# Nanobody substitutions against a carboxymuconolactone decarboxylase-like protein

The target was a carboxymuconolactone decarboxylase-like domain-containing protein from Actinomycetes.

Target sequence: MQARMTNPAYVLPGAMKGIGTLFQAIGEGGLRQDVAEIVGLRASQINGCGACVHGHTANLRKAGVSEERIAAVAAWRHAPFFSDAERAALKLTEAMTRLSDLSEESVPDALWDEVADHFDEKEISALILTVSVTNMFNRINTTIKEPAGTTWG

Starting nanobody, numbered sequentially along the chain: QVQLVETGGGLVQPGGSLRLSCTASGFDFSKYFMNWVRQAPGKGLEWLSGIDDDTGEAYYADSVKGRFTISRDNAKNTLYLQMNSLQPDDTAVYFCARPYGASPGGFLAYWGQGTQVTVSS

Structure prediction before any mutation:
């Protein structure tokens, strides 16, 4: 199994540079790395990006997150393994990922208020950008059929 | 803040050798899979090589296999690329790159400024 083409960010190096700059900015937001990976995993599950799910799962394992928590991300609403802050981030992630399936307010004021109770302005900025970038990678990787797993040629 | 600084580029004759270095700061270098990527003039990016953080297991693109050797020194936070049998089509800017997450195969989110390698015919 192999991708149908080279990743567009390699073909168009300006895209790679722009993404790199974006990640530096995200890092300045102070969002905890485990929260960033949890929301990355959830968006990737919703969008069906196997490469992204594999990558975020591997990153969470390396960060010491338990298998119980990782496995529960897909069904987090009924899992008692997430803090109120993590649950707010997951709610936002799902709303942002399902924009096209919502009729009016994808991110209602009540959800915004819940997120704002747990994260400051820089953290919220990093959270929003992390979810947005993850969705972009989900679209890229599924479109080019990037296979899950680490294989170097 | 993640920083990667490449050094060791320069002008070299065809068939010559060059050793590139990449000094890392702002993160725990010993926990990240590290990569070399190049960009020839007017071309896209070409991934060249990667190396595991713990085992030192190395991976190479077919275009450089047998000629280039990646290595790392975790105590010095430094990544290396030994380039032998250089040819004019190896002329490029060479970048050191780190994935966003620590795991192999992730998107290469952090890049140095690059170092120019010119192989004059």
């Amino acid at each position: 199994m192999q991708a149908r083409m080279t990743n567009p960010a390699y073909v168009l190096p300006g895209a790679m540079k722009g993404i790199g700059t974006l990640f530096q900015a995200i890092g300045e937001g102070g969002l905890r790395q485990d929260v960033a990976e949890i929301v990355g995993l959830r968006a990737s599950q919703i969008n069906g990006c196997g490469a992204c799910v594999h990558g975020h799962t591997a990153n969470l394992r390396k960060a010491g997150v338990s298998e119980e928590r990782i496995a529960a991300v897909a069904a987090w609403r009924h899992a008692p393994f997430f803090s109120d802050a993590e649950r707010a981030a997951l709610k936002l992630t799902e709303a942002m990922t399902r924009l096209s399936d919502l009729s009016e307010e994808s991110v209602p004021d009540a959800l915004w208020d819940e997120v704002a109770d747990h994260f400051d302005e820089k953290e919220i900025s990093a959270l929003i950008l992390t979810v947005s970038v993850t969705n972009m990678f989900n679209r890229i990787n599924t479109t080019i059929k990037e296979p899950a797993g680490t294989t170097w040629g | 803040q993640v920083q990667l600084v490449e050094t060791g580029g320069g002008l070299v004759q065809p068939g010559g050798s060059l050793r590139l270095s990449c000094t890392a700061s702002g993160f725990d270098f010993s926990k990240y899979f590290m990569n070399w990527v190049r960009q020839a003039p007017g071309k896209g990016l070409e991934w060249l090589s990667g190396i595991d953080d713990d085992t030192g297991e190395a991976y190479y693109a077919d275009s450089v296999k047998g000629r280039f050797t990646i290595s790392r020194d975790n105590a010095k936070n430094t990544l290396y690329l030994q380039m032998n049998s250089l040819q004019p089509d190896d002329t490029a800017v060479y970048f050191c790159a780190r994935p966003y997450g620590a795991s192999p195969g992730g998107f290469l989110a952090y890049w140095g400024q690059g170092t120019q390698v010119t192989v004059s015919s």

All structures and binding outcomes here were predicted from modelled complexes, not measured.

## CDR3 along the target's helices

The first mutant changed Y to F at position 100, A to G at 102, G to F at 105 and L to M at 108. By the model's reckoning, it was a far weaker binder than the parent sequence. In the parent, Y100 had rested against target F23, while A102 had touched target K62 and hydrogen-bonded through its backbone to target N59. The mutant could not be placed reliably, and no single substitution could be blamed.

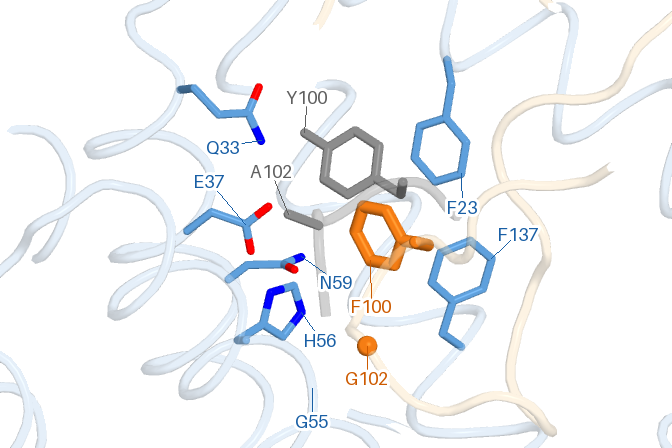
Y to F at position 100 and A to G at 102 near target F23, H56 and N59, with old side chains gray, new ones orange and target residues blue. In every panel, a dashed line is a polar contact in that particular model; the discussion ignores those that don't recur across predictions.

The next mutant combined A to G at position 102, G to L at 105, L to M at 108 and A to S at 109. Its predicted affinity fell sharply. No convincing complex emerged. Changing A102 and A109 may have weakened their packing against target K62 and F23, respectively, but the other substitutions could equally have disturbed the loop.

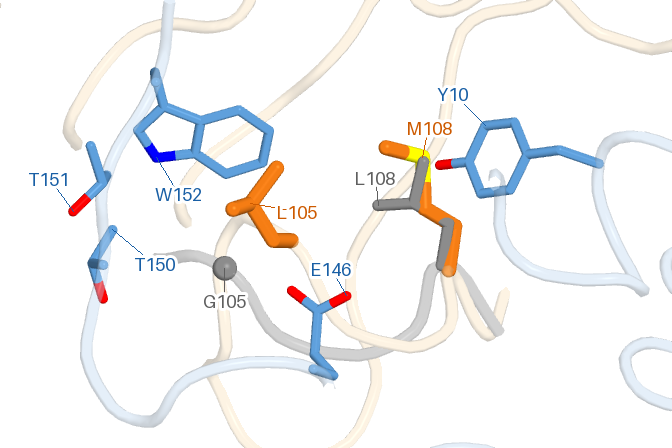
G to L at position 105 and L to M at 108, laid onto the earlier pose near target Y10, T150 and W152.

The mutant with S to N at position 103, set against the parent sequence, was predicted to be a roughly equivalent binder. Asparagine gave up serine's hydrogen bonds to target N59 and the backbone of target A58, but kept the main-chain bond to N59 and lay against target G55 and A58. That packing may have offset the losses, which included binder K31's bond to target K62. Serine stayed.

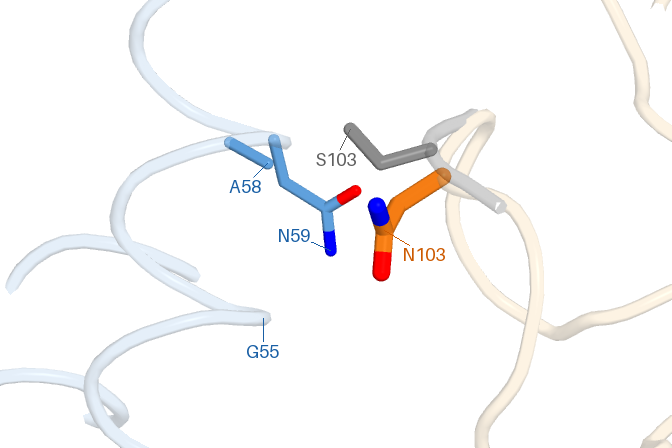
S to N at position 103, with target G55, A58 and N59.

Next came G to A at position 101, and the result was a tighter predicted binder than the parent sequence. Glycine had only grazed target E37 and N59, whereas alanine settled against target G55. Binder Y100 gained hydrogen bonds to target H56 and N59, although S103 lost some contact with target A58 and N59. The added methyl probably reseated this stretch of loop, and it was carried forward.

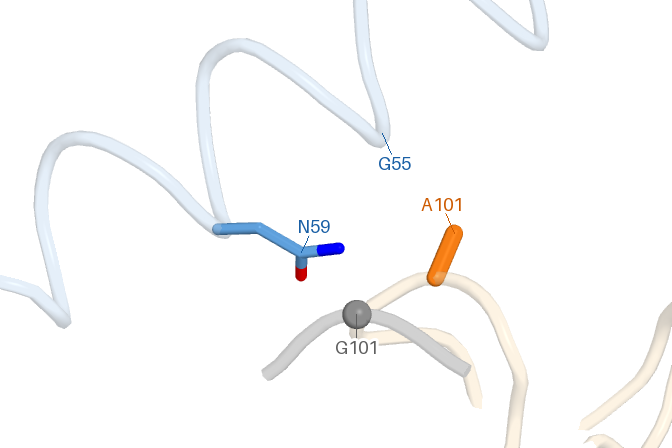
G to A at position 101 beside target G55 and N59, with the old binder laid onto the new pose.

## Around target K62 and N141

For D to G at position 53, A back to G at 101, A to F at 102 and F to Y at 107, the computed binding outlook was positive. Binder position 53 lost its salt bridge to target K62, but the new F102 spread across target Q33, K62 and A63. Y107 kept hydrophobic contact with target I19 and F137 and added hydrogen bonds to target N7 and N141, whose amides suit a hydroxyl. Binder Y100 lost its recent bonds, while S103 bonded to target N59 and A109 to target Q24. This mutant alone could not apportion the credit, and the whole set became the parent sequence.

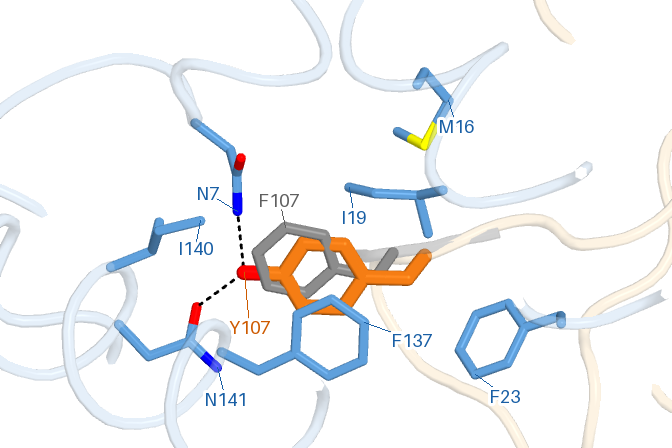
F to Y at position 107 among target N7, I19, F137 and N141.

Swapped into that parent, N to H at position 35, Y to M at 107, A to H at 109 and Y to H at 110 severely impaired modelled binding. There was no trustworthy pose to inspect. Methionine could not have reproduced Y107's hydroxyl bonds, and the histidines at 109 and 110 may have fitted poorly against target F23 and Q24. Binder N35 had made no consistent contact, though an indirect effect remained possible.

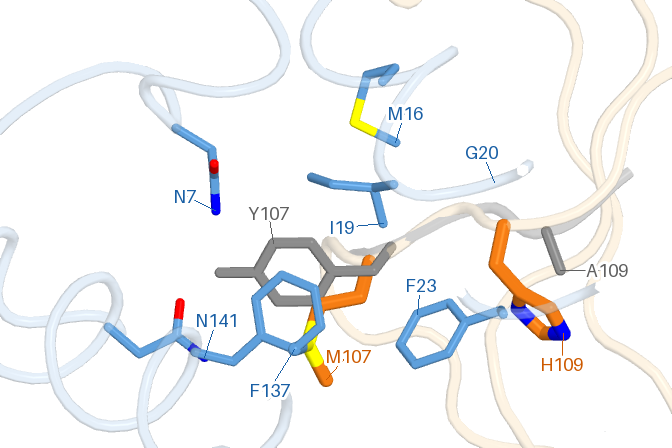
Y to M at position 107 and A to H at 109, with target N7, F23, F137 and N141.

## Target F23 and the middle of CDR3

The model judged A to I at position 109 to give a weaker binder than the parent sequence. Isoleucine reached target I19 as well as F23, but the backbone bond to target Q24 disappeared and the nanobody shifted. Some contacts formed elsewhere, while the salt bridge from binder D52 to target K62 broke. The branched side chain was probably too bulky for the close approach that alanine allowed.

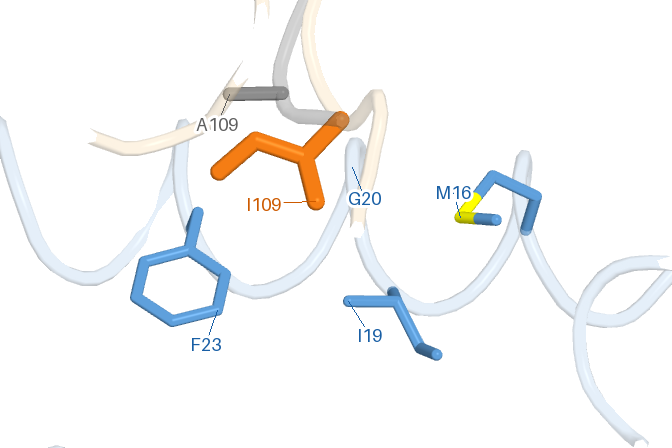
A to I at position 109 against target I19, G20 and F23.

With Y to F at position 100, predicted affinity was essentially maintained. The ring still lay on target F23 and also met I26, and binder F33, Y59 and P104 picked up contact with target W152. The hydroxyl therefore seemed dispensable here, but without a clear gain the parent kept tyrosine.

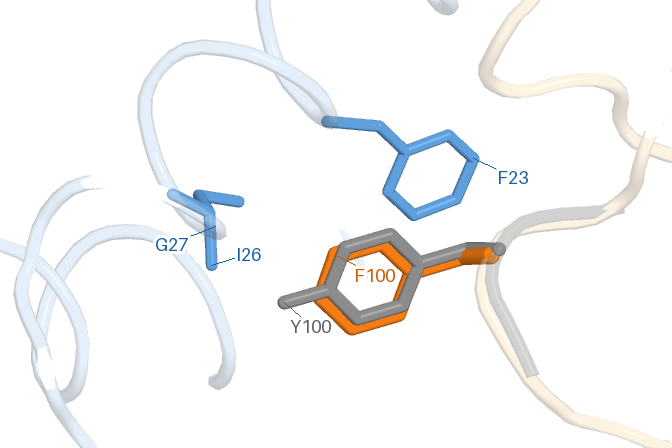
Y to F at position 100 beside target F23, I26 and G27.

Compared with the parent sequence, the mutant with S to Y at position 103 was predicted to bind more weakly. Tyrosine packed against target H54 and G55 and preserved the backbone bond to target N59, but serine's side-chain bond was gone, as was binder D52's salt bridge to target K62. Asparagine had shed that side-chain bond at no evident cost, so the ring's bulk and the broken salt bridge were the likelier causes.

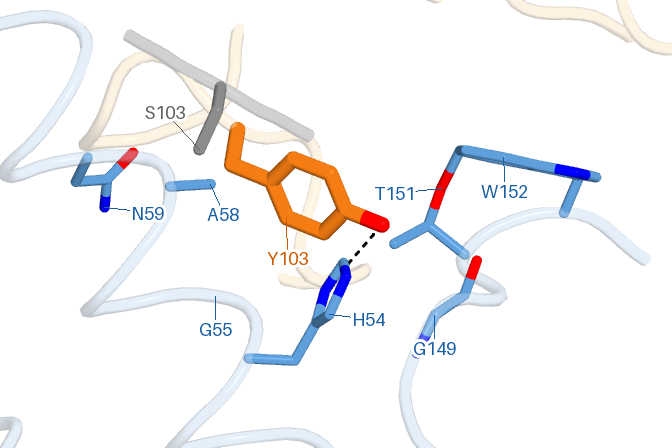
S to Y at position 103, with target H54, G55, N59 and W152.

The following substitution was G to S at position 105, which gave a tighter binder in the model. Serine only brushed target W152 and G153, much as glycine had brushed W152, and binder Y107 lost its contact with target F23. The contacts did not explain the gain. S105 joined the parent sequence.

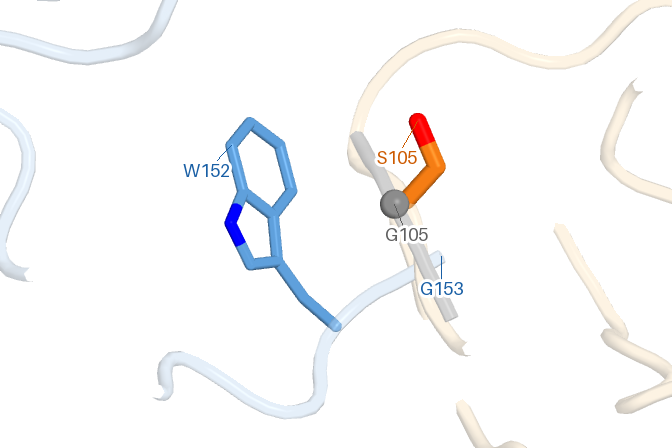
G to S at position 105 next to target W152 and G153.

## The aromatic side chains of CDR3

For Y to L at position 100, the predicted effect on binding was negative. In this parent, tyrosine had covered target F23 and G27, with its backbone bonded to target Q33. Leucine held only F23, and new contacts from binder F102 to target Q33 and from W111 to target K17 evidently did not compensate. Since phenylalanine had been tolerated, this surface seemed to prefer a broad, flat ring.

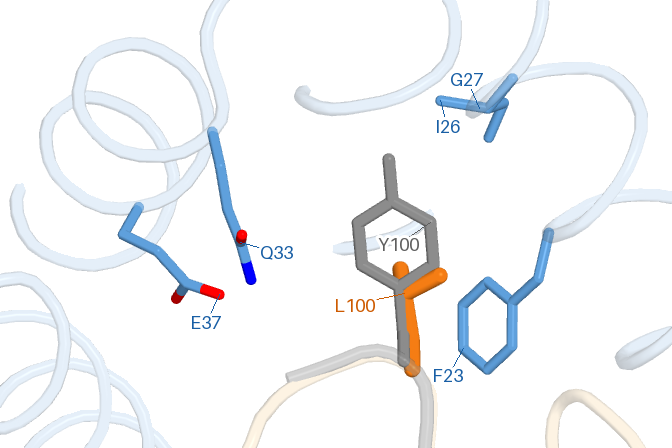
Y to L at position 100 near target F23, G27 and Q33.

Introducing Y to F at position 107 greatly impaired predicted binding. The ring remained among target N7, I19 and F137, but the hydrogen bonds to target N7 and N141 vanished. Backbone bonds from binder Y100 to target Q33 and from A109 to target Q24 went too. This mutant isolated the hydroxyl, which appeared to hold the wider loop in register and had probably contributed to the earlier combined gain.

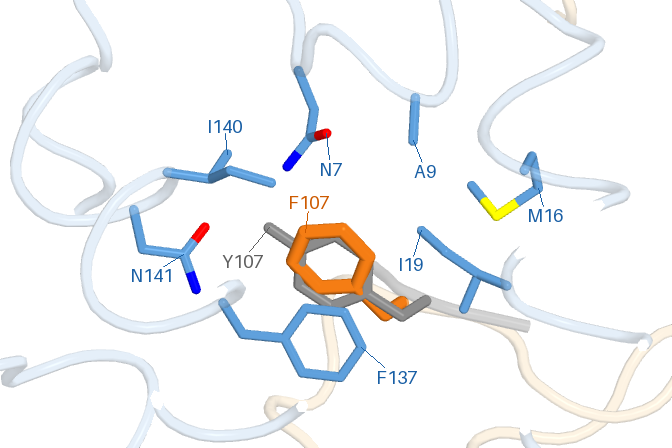
Y to F at position 107, with target N7, I19, F137 and N141.

By the model's estimate, Y to D at position 100 made a far weaker binder than the parent sequence. No dependable binding position was found. Aspartate would have put a short, charged group beside the nonpolar ring of target F23 and near the acidic E37, plausibly adding desolvation and repulsion to the loss of packing.

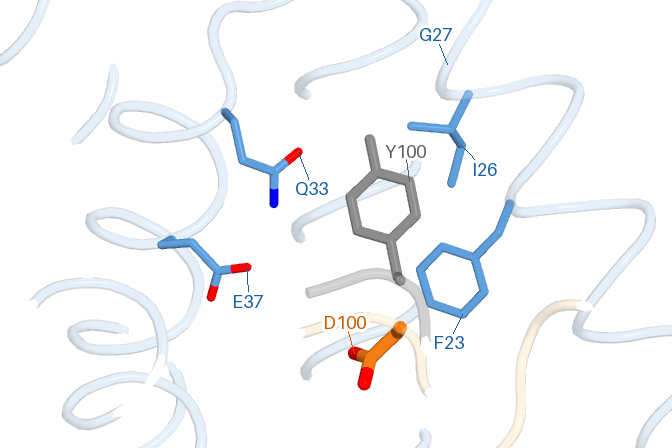
Y to D at position 100 near target F23, I26 and E37.

With Y to T at position 107, computed affinity dropped steeply. Here too the complex was too uncertain to read. Threonine has a hydroxyl, but it was presumably too short to reach target N7 and N141 or to replace the ring against target I19 and F137.

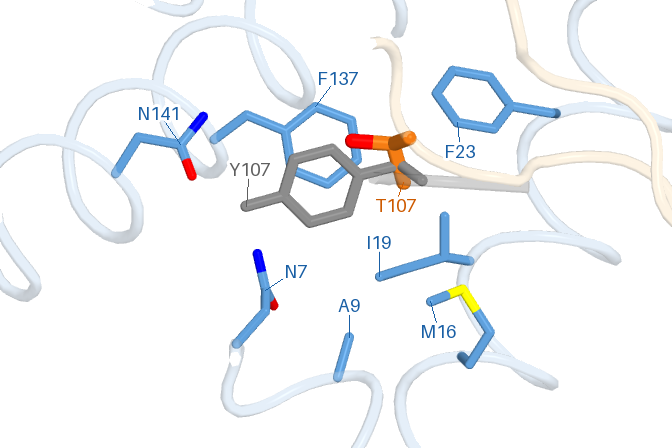
Y to T at position 107 among target N7, I19, F137 and N141.

## CDR1, CDR2 and the target's C-terminal loop

Set against the parent sequence, Y to F at position 32 gave an about equivalent predicted binder. This CDR1 tyrosine had only skimmed target Q33, and phenylalanine made no persistent contact, so there was apparently little to lose. The substitution was not kept.

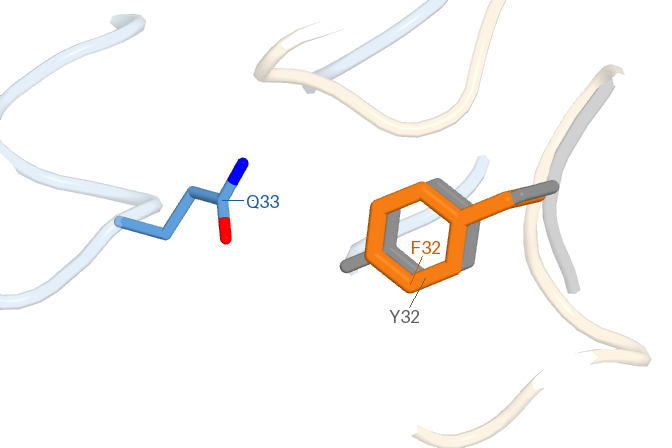
Y to F at position 32, with target Q33.

Another mutant carried D to E at position 52, F to G at 102, G to F at 106 and Y to F at 107, and it was modelled as a looser binder than the parent sequence. E52 preserved the salt bridge to target K62. G102 made backbone bonds to target N59 and K62 but lost the ring's packing, while F106 met target E146 and T151 and gave up the backbone bond to target G153. F107 again lacked the bonds to target N7 and N141. The decline was milder than with F107 alone, suggesting some compensation from the other substitutions.

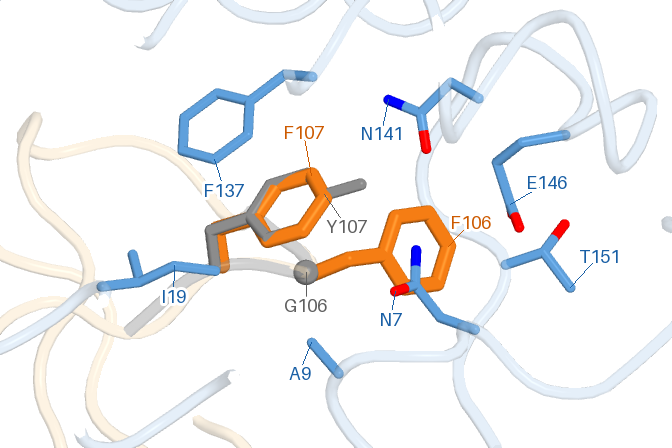
Y to F at position 107 and G to F at 106, with target N7, N141, E146 and T151.

## The whole interface

The best design was the parent sequence that carried S105, predicted to bind far better than the start and with a confidently modelled interface. Its net substitutions were D to G at position 53, A to F at 102, G to S at 105 and F to Y at 107.

Final sequence: QVQLVETGGGLVQPGGSLRLSCTASGFDFSKYFMNWVRQAPGKGLEWLSGIDGDTGEAYYADSVKGRFTISRDNAKNTLYLQMNSLQPDDTAVYFCARPYGFSPSGYLAYWGQGTQVTVSS

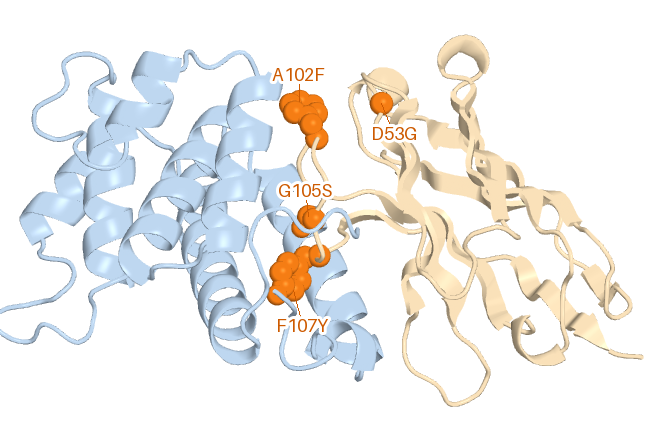
The final complex, with the target pale blue, the binder pale orange and side chains that differ from the start as orange spheres.

The predictions favored an interface carried by CDR3. Binder position 107 called for tyrosine, with its ring against target I19 and F137 and its hydroxyl toward target N7 and N141. Position 100 needed an aromatic ring on target F23, with or without a hydroxyl. Small side chains suited the nearby positions: alanine at 109, serine or asparagine at 103 beside target N59, and serine at 105, for reasons that stayed unclear. Phenylalanine at 102 covered target K62 and A63, although it was never tested alone.

Around that loop, binder D52 and D54 paired with target K62, framework L45 and W111 lay against target M16, and framework W47 met target W152. The predictions argued against bulk at 103 or 109, an aliphatic or acidic residue at 100, and losing either the ring or the hydroxyl at 107.